Client: A glycine lying on a helix, with no side chain to cover the backbone, marks this site on the anti-sigma factor antagonist from Leptospiraceae.

The target sequence is: MDVQVKDDIRIIKFSGAILKVDSDEIEKELSKLTQSSVKKIILDLTKVHNICSTALGIFVATKRKLKPMNGDIKVIVVDEDLIQLFEITMLDKVFEIFPDLSAAMEGFQLDEEDSN

The starting binder, a nanobody, is: QVQLVESGGGLVQPGGSLRLSCAASGSISDFSVMGWYRQAPGKQRELVAHINIFDITKYADSVKGRFTISRDNAKNTVYLQMNSLKPEDTAVYYCNEQAFFADVSRGRITSFYESWGQGTQVTVSS

Co-folded model of the target and the binder:
């Protein structure tokens, strides 16, 4: 798991398989961000091929923590199989899904424009 | 495979309340949707409410604001709190589980199973 900073956005890149054993570290890292005034998170799943339900639940819980702070999580998913998983589980109703980083960052900019 | 057991049905006056329970036993998927369908005599079975493991819910328009679905993961049980009951709510209520098994590396949904309970009668009559 790799963390990049661009402006006020934190970009967290995952790769390979996100397993239940990884979930404690993911929860710890995301909790640090939500406790530190970070409001904008991008989850980059472009190199993810497998993800457990526990990790997805942590992502949902993190979004719920960010909402009162006017923050959000946006997700980059390109793998067609992973996109269908989000659709079947209705996570596409919880998260906006983007094809690349530029689109996800633009999504945050558009959100600020629409909040007027 | 899971087995689903409904309880909590019965006879109630209009405006009354009932709470349905559905306990699931057996092997439960990490990606499951549980909920309630209902069927009145001579009508098609229709969705009432469902909830997934992430607490994302969906309700039929006819029950929004009156019915609430919830989940107790420790007991593998879902509940339907039915308030402000109307004669039109009279039906057999069936618990349903849709289980998705995913392997993202191969085609993400590798199997899908659907299970139904035996049903519980809800009658709303004055």
């Amino acid at each position: 798991m790799d963390v990049q900073v661009k402006d006020d956005i934190r970009i967290i890149k995952f790769s390979g398989a996100i397993l239940k054993v990884d979930s404690d570290e993911i929860e710890k890292e995301l909790s640090k961000l939500t406790q530190s005034s970070v409001k904008k998170i991008i989850l980059d799943l472009t190199k993810v091929h497998n993800i457990c339900s526990t990790a997805l639940g942590i992502f949902v819980a993190t979004k719920r923590k960010l909402k009162p702070m006017n923050g959000d999580i946006k997700v980059i998913v390109v793998d067609e199989d992973l996109i269908q998983l989000f659709e079947i589980t209705m996570l596409d109703k919880v998260f906006e899904i983007f094809p690349d980083l530029s689109a996800a960052m633009e999504g945050f900019q558009l959100d600020e424009e629409d909040s007027n | 495979q899971v087995q689903l057991v409904e309880s909590g049905g019965g006879l109630v006056q209009p405006g009354g309340s009932l709470r349905l329970s559905c306990a699931a036993s057996g092997s439960i998927s990490d990606f499951s949707v549980m909920g309630w369908y209902r069927q009145a005599p001579g009508k098609q079975r229709e969705l009432v409410a469902h909830i997934n493991i992430f607490d994302i819910t969906k309700y039929a328009d006819s029950v929004k604001g009156r019915f609430t679905i919830s989940r107790d993961n420790a007991k593998n049980t879902v509940y339907l709190q039915m308030n402000s009951l109307k004669p039109e709510d009279t039906a057999v209520y069936y618990c349903n589980e849709q289980a998705f098994f995913a392997d993202v590396s191969r085609g993400r949904i590798t199997s899908f199973y659907e299970s139904w309970g035996q049903g519980t009668q809800v009658t709303v009559s004055s």

How do they meet?

Consultant: That glycine, target Gly57, lies under binder Phe54 in CDR2, with CDR1 and CDR3 also reaching the target. Numbering is sequential, not an antibody scheme. Every structure and change in binding here is a prediction rather than a measurement. Mutations are always in the binder, and the residues they contact are the target's.

Client: Round 1 is H50I/F54L. His50 grazes target Met90, while Phe54 covers Leu56, Gly57, Thr89 and Leu91, its backbone hydrogen-bonding to Arg64. What happens?

Consultant: The pair is computed to be unfavorable, so the start remains the working design. No reliable pose emerges, but leucine may cover the glycine less well than a flat ring.

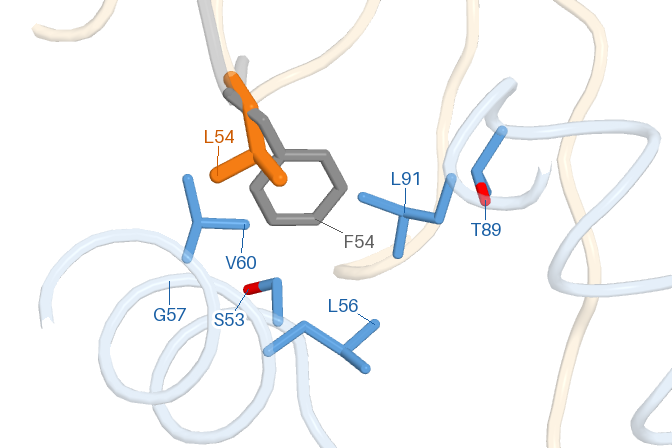
F54L is shown near target Leu56, Gly57 and Leu91, with the old side chain gray, the new one orange and target residues blue. Throughout, dashed lines are the polar contacts of just the one model drawn; the discussion ignores those that don't recur across predictions.

Client: And K58N/V104Y? Lys58 has no lasting contact, and Val104 touches target Asn50.

Consultant: This is computed to be favorable and becomes the working design. Asn58 meets target Lys93, and Tyr104 spans Leu19, Asn50 and Cys52. The pose shifts, trading several contacts elsewhere. The larger ring may help, as may removing a positive charge near Lys93.

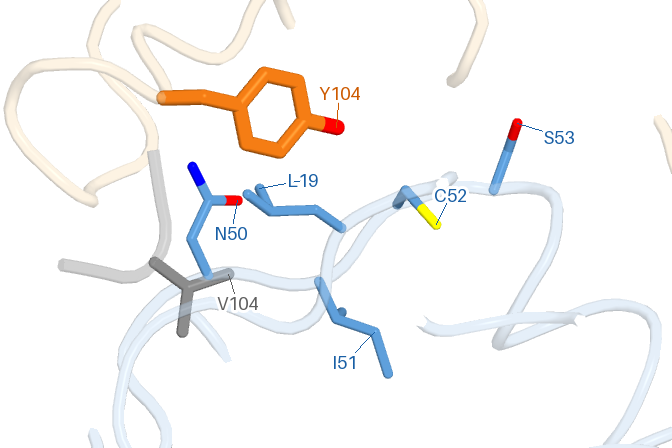
V104Y appears beside target Leu19, Asn50 and Cys52, with the old binder laid onto the new pose.

Client: Round 3 tries I53T/F54G. Ile53 only brushes target Ser53, and Phe54 still covers Gly57 and its neighbors.

Consultant: It is computed to be strongly unfavorable, and the binder cannot be placed with confidence. Glycine removes the whole ring and probably loosens the loop too.

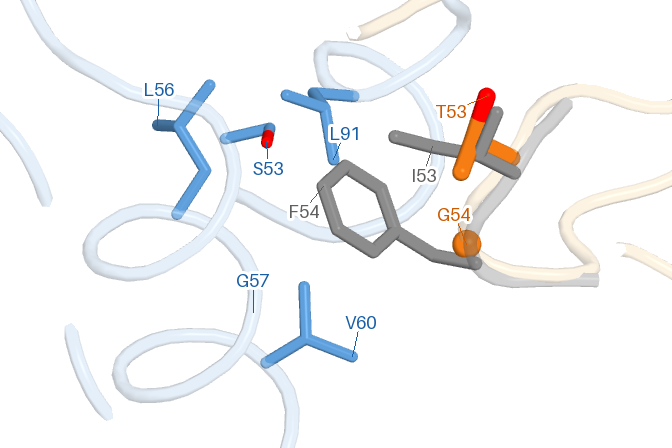
I53T/F54G is overlaid on the earlier pose, near target Ser53, Gly57 and Leu91.

Client: What about F54Y/I56T/F100M? Beside Phe54's patch, Ile56 touches target Val94, while Phe100 rests on Gln84, Leu85 and Ile88.

Consultant: Computed to be favorable, all three are carried forward. Tyr54 keeps the old contacts, adds target Val60 and hydrogen-bonds to the Ser53 backbone. Thr56 retains Val94, and Met100 retains Leu85 and Ile88. The tyrosine hydroxyl plausibly anchors the ring, though its effect is not isolated.

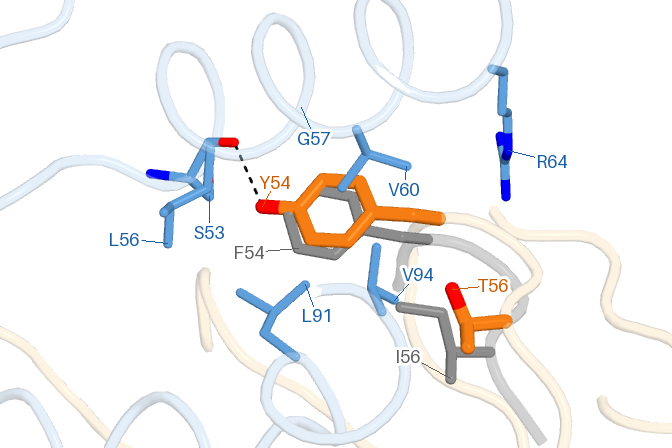
F54Y/I56T is shown with target Ser53, Gly57, Val60 and Val94.

Client: Round 5 brings A102N/S105E/S111G/F112N. Ala102 grazes target Asn50, Phe112 touches Ile88, and neither serine has a steady partner.

Consultant: The set is computed to be favorable and joins the working design. Asn102 hydrogen-bonds to target Asn50 and the Ile51 backbone, although Tyr104 loses Asn50. Asn112 still meets Ile88, and the other two remain unengaged. An amide can both donate and accept hydrogen bonds, which likely suits this target loop.

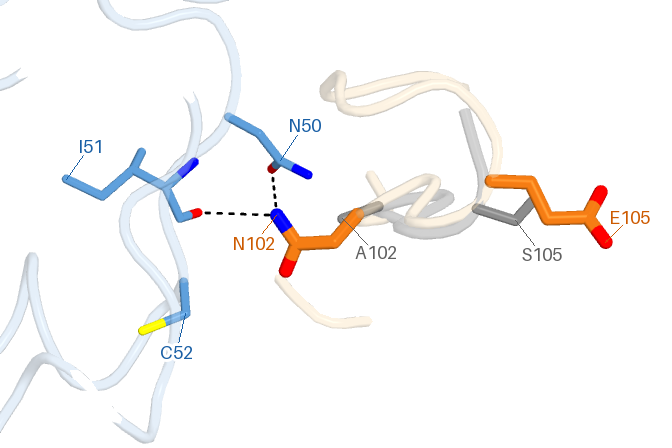
A102N/S105E is shown with target Asn50, Ile51 and Cys52.

Client: Y54S/T56N/N102D changes the ring over target Gly57, the contact with Val94 and the amide bonded to Asn50. How does it fare?

Consultant: It is computed to be very unfavorable, with no dependable pose. Serine is presumably too small to replace the ring, and aspartate's side chain cannot donate hydrogen bonds.

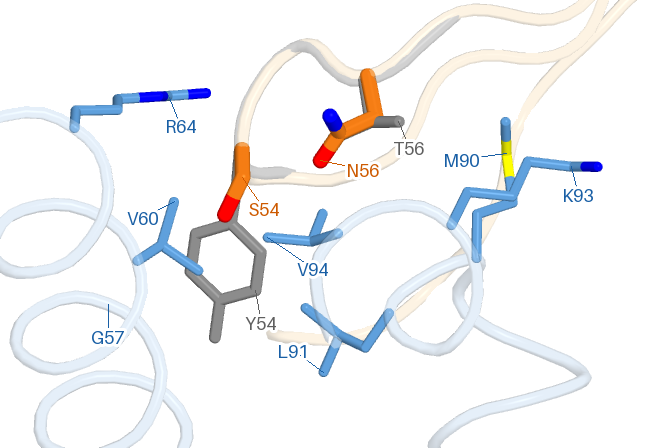
Y54S/T56N is overlaid on the earlier pose, near target Gly57, Val60 and Val94.

Client: Round 7 is F31L/M100F/E105A. Phe31 nestles among target Cys52, Ser53, Leu56, Leu85 and Thr89. Met100 lies along Gln84, Leu85 and Ile88, and Glu105 is unengaged.

Consultant: The result is computed to be unfavorable. Leu31 keeps only target Ser53, Phe100 meets Ile88 and Thr89, and Asn102 loses its bond to Ile51. Leucine seems to underfill the space that Phe31 occupies.

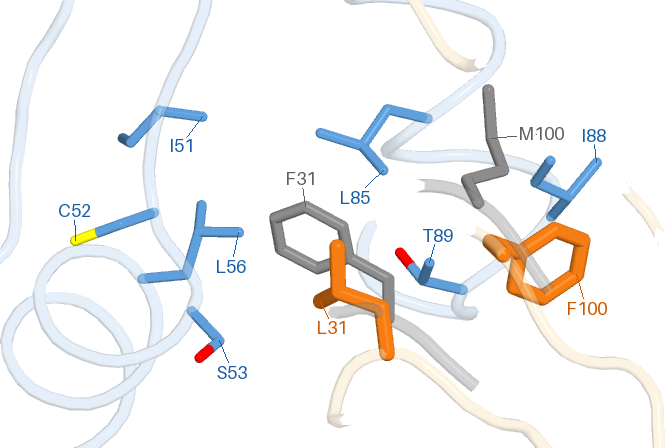
F31L/M100F is shown among target Ser53, Leu85, Ile88 and Thr89.

Client: And V33L/N58E/N102T? Val33 touches target Thr89 and Met90, Asn58 touches Lys93, and Asn102 bonds to Asn50 and Ile51.

Consultant: That is computed to be unfavorable. Leu33 meets target Ile88 and Met90, and Glu58 meets Met90 instead of pairing with Lys93. Thr102 hardly reaches Asn50, so the lost hydrogen bonds may outweigh packing gained elsewhere.

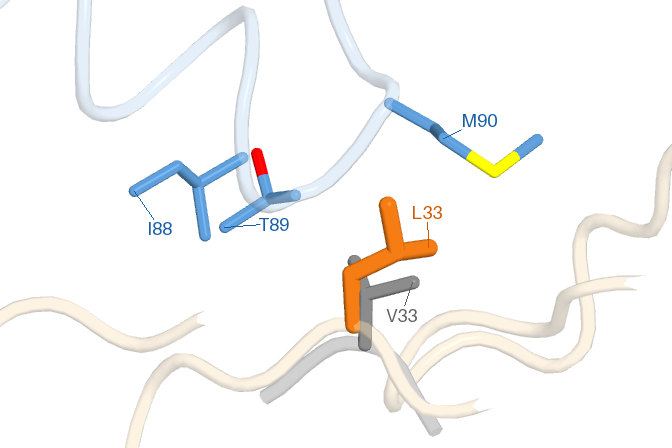
V33L appears beside target Ile88, Thr89 and Met90.

Client: Round 9, Y54F/M100I/N102L, alters the residues bonded to target Ser53, Asn50 and Ile51, plus the methionine along Leu85 and Ile88.

Consultant: It is computed to be unfavorable by a wide margin. Phe54 stays put without the Ser53 bond, Ile100 keeps only Ile88, and Leu102 turns to Leu85. Hydrophobic contact apparently fails to replace the hydrogen bonds and methionine's reach.

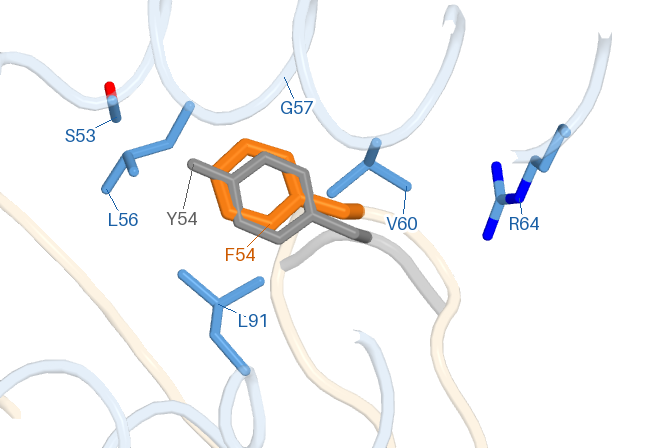
Y54F is shown with target Ser53, Gly57 and Val60.

Client: What of D30T/F31V/H50F/N52L? Asp30 grazes target Ser53, and Phe31 fills its pocket. Binder His50 and Asn52 touch target Met90, with Asn52 also bonding to the Thr89 backbone.

Consultant: This is computed to be strongly unfavorable. The binder sits differently: Val31 has no steady partner, Thr30 meets target Met90, and Phe50 and Leu52 move to Val60. Losing both the ring and the backbone bond may unseat the original pose.

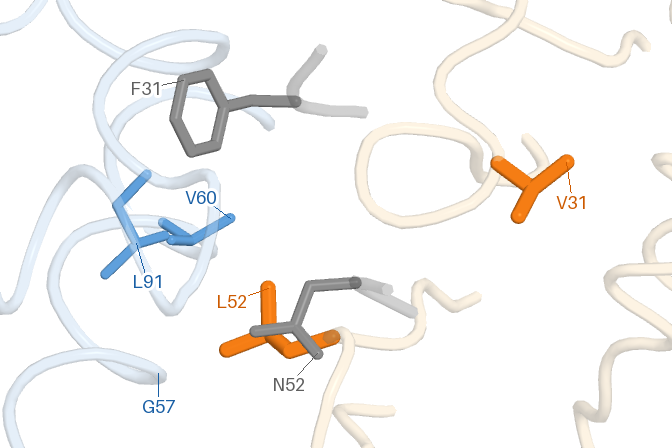
F31V/N52L appears near target Gly57, Val60 and Leu91, with the old binder laid onto the new pose.

Client: Round 11 is N58V/M100W. Asn58 touches target Lys93, and Met100 spans Gln84, Leu85 and Ile88.

Consultant: The pair is computed to be very unfavorable. Val58 keeps target Lys93 and adds Met90, but Trp100 holds only Ile88, which binder Asn112 loses. Tryptophan may be too bulky to lie along this helix.

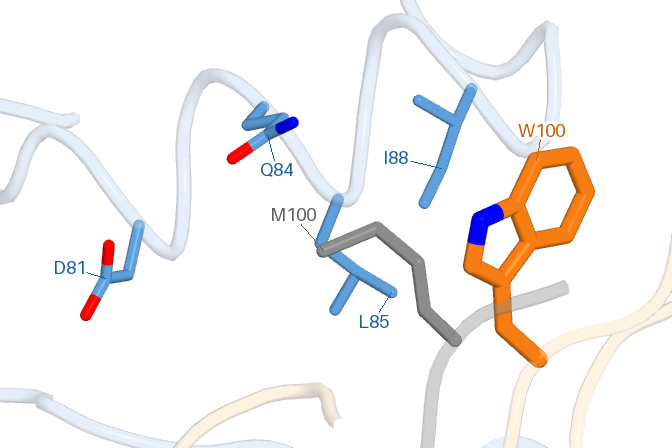
M100W is shown beside target Gln84, Leu85 and Ile88.

Client: How about F31L/G107S/I109M? Phe31 is in its pocket, Gly107 skims target His49 and Asn50, and Ile109 touches Asn50 and Leu85.

Consultant: It is computed to be unfavorable. Ser107 gains a backbone-to-backbone bond with target Asn50, and Met109 keeps both partners. However, Leu31 reaches only Ser53 and Leu85, and Asn102 again loses Ile51, suggesting that the ring also supports neighboring contacts.

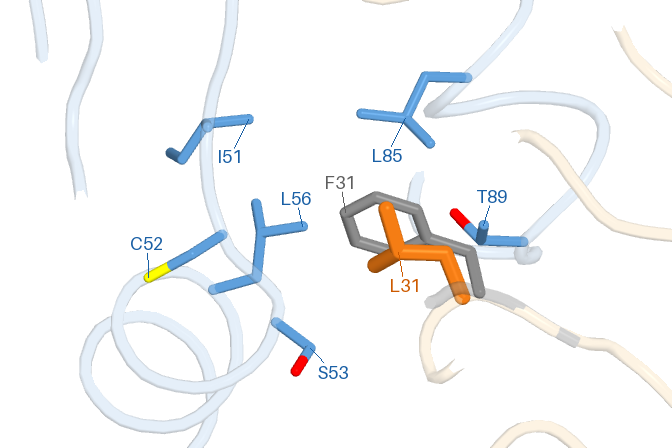
F31L is shown among target Cys52, Ser53, Leu56 and Leu85.

Client: Round 13 tries Y54F/R108V/N112F. Tyr54 bonds to target Ser53, Arg108 brushes His49, Asn50 and Asp81, and Asn112 touches Ile88.

Consultant: Together they are computed to be unfavorable. Val108's backbone bonds to target Asn50, and Phe112 keeps Ile88. Phe54 preserves the packing but lacks the Ser53 bond, a plausible cost.

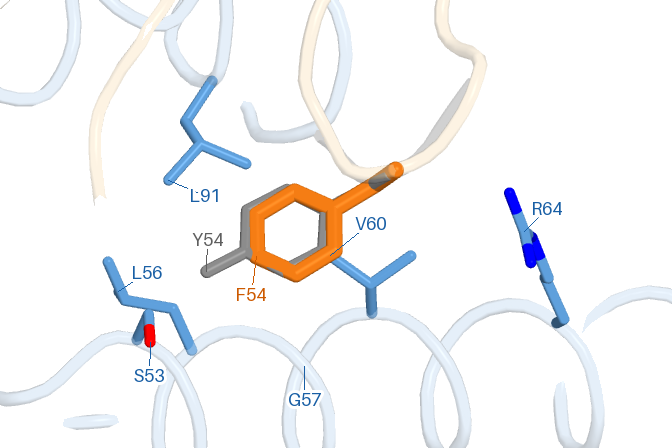
Y54F appears with target Ser53, Leu56, Gly57 and Arg64.

Client: And F31Y/V33D/G107S? Phe31 and Val33 share target Thr89, Val33 also touches Met90, and Gly107 skims Asn50.

Consultant: This is computed to be strongly unfavorable. Without a trustworthy pose, contacts cannot explain it, but burying a hydroxyl and a charge against largely nonpolar surface could be costly.

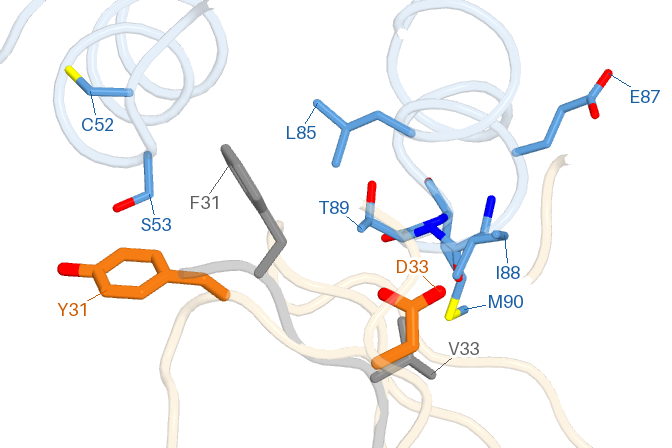
F31Y/V33D is overlaid on the earlier pose, near target Leu85, Thr89 and Met90.

Client: Round 15 is F31L/Y54F/T56E/I109L. It changes both rings flanking target Leu56, along with Thr56 on Val94 and Ile109 on Asn50 and Leu85.

Consultant: The combination is computed to be very unfavorable. Glu56 gains a salt bridge to target Arg64, and Leu109 meets Asp81 and Leu85. Yet Leu31 loses much of its pocket and Phe54 lacks the Ser53 bond, which the new charge pair apparently cannot offset.

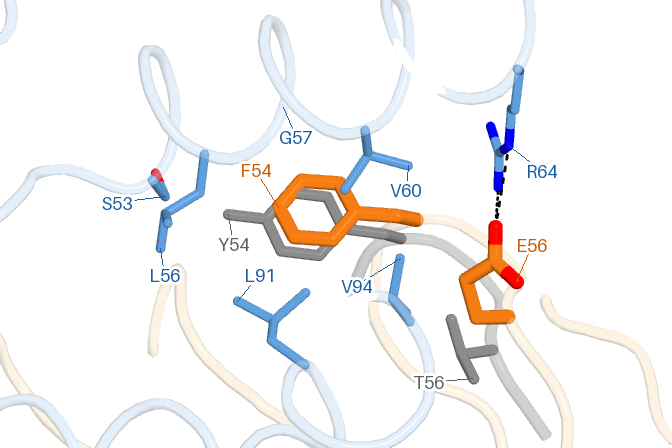
Y54F/T56E is shown with target Ser53, Arg64 and Val94.

Client: What does F31W/T56A/N102R do? The old residues contact the target's Leu56 pocket, Val94 and the Asn50 loop, respectively.

Consultant: It is computed to be heavily unfavorable, and the pose is uncertain. Tryptophan and arginine may both be too large for their places.

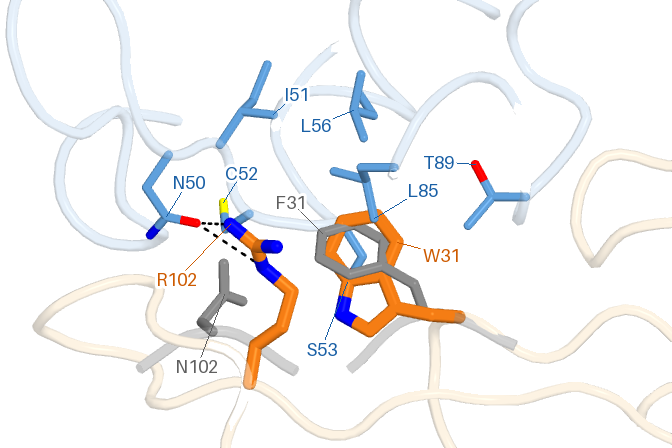
F31W/N102R is overlaid on the earlier pose, near target Asn50, Leu56 and Leu85.

Client: Round 17 is F31I/N58W/G107Y, replacing the pocket phenylalanine, the asparagine on target Lys93 and the glycine near Asn50.

Consultant: This too is computed to be strongly unfavorable, with no reliable placement. Branched isoleucine may fit the pocket poorly, or the new aromatics may crowd the edges.

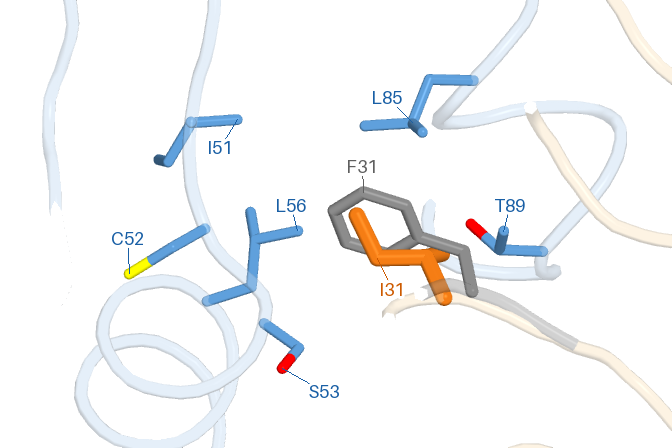
F31I is shown among target Cys52, Leu56, Leu85 and Thr89.

Client: And I28T/S29A/Q98R? Ile28 and Ser29 have no steady partners, while Gln98 touches target Ile88.

Consultant: The trio is computed to be favorable and is kept. Arg98 still touches target Ile88, and the other two remain unengaged, so the contacts do not explain the gain.

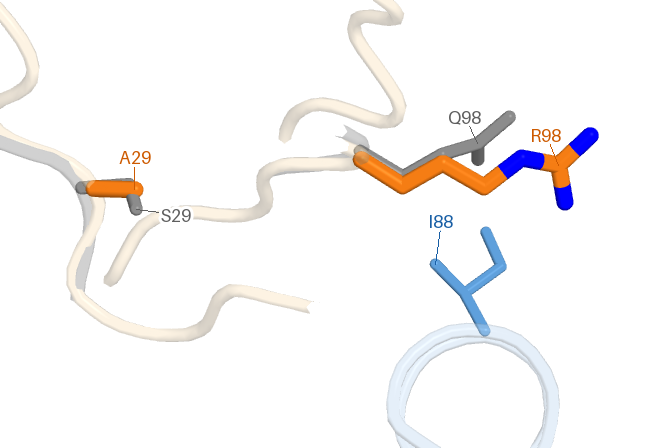
S29A/Q98R is shown with target Ile88.

Client: Which design comes out best overall?

Consultant: The working design after round 18, which also carries the mutations of rounds 2, 4 and 5. Its predicted binding is far better than the start's, and its interface is modelled with confidence.

Its sequence is: QVQLVESGGGLVQPGGSLRLSCAASGSTADFSVMGWYRQAPGKQRELVAHINIYDTTNYADSVKGRFTISRDNAKNTVYLQMNSLKPEDTAVYYCNERAMFNDYERGRITGNYESWGQGTQVTVSS

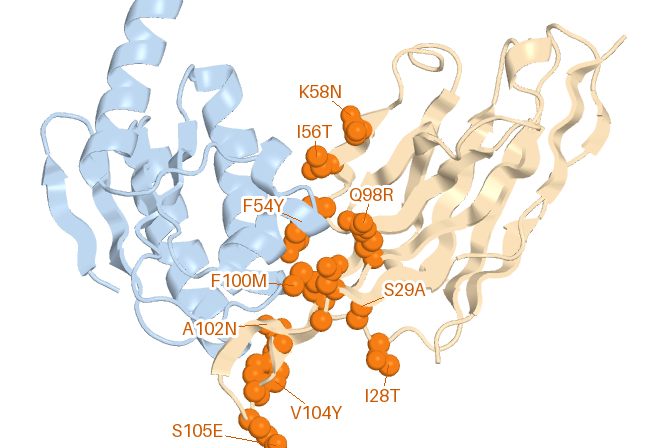
The final complex is shown with the target pale blue, the binder pale orange and side chains that differ from the start as orange spheres.

Client: So what does this target want from a binder?

Consultant: Mutations always come in groups here, so individual roles are inferred. The predictions favor two binder rings: Phe31 between target Cys52, Leu56 and Leu85, and Tyr54 over target Gly57, bonded to the Ser53 backbone. They also favor small amides that bond to backbone, with binder Asn52 at target Thr89 and binder Asn102 at Ile51. Flexible Met100 suits the target helix bearing Leu85 and Ile88, and compact Val33 suits Thr89 and Met90. At the rim, binder Asn58 and Tyr104 reach target Lys93 and Leu19.

The predictions disfavor designs that replace binder Phe31, strip the ring or hydroxyl from Tyr54, or give up the amide at 102. The same goes for those with bulky or branched residues at 100 or a charge at 33. New peripheral contacts, even a salt bridge, are not expected to repay such losses at the center.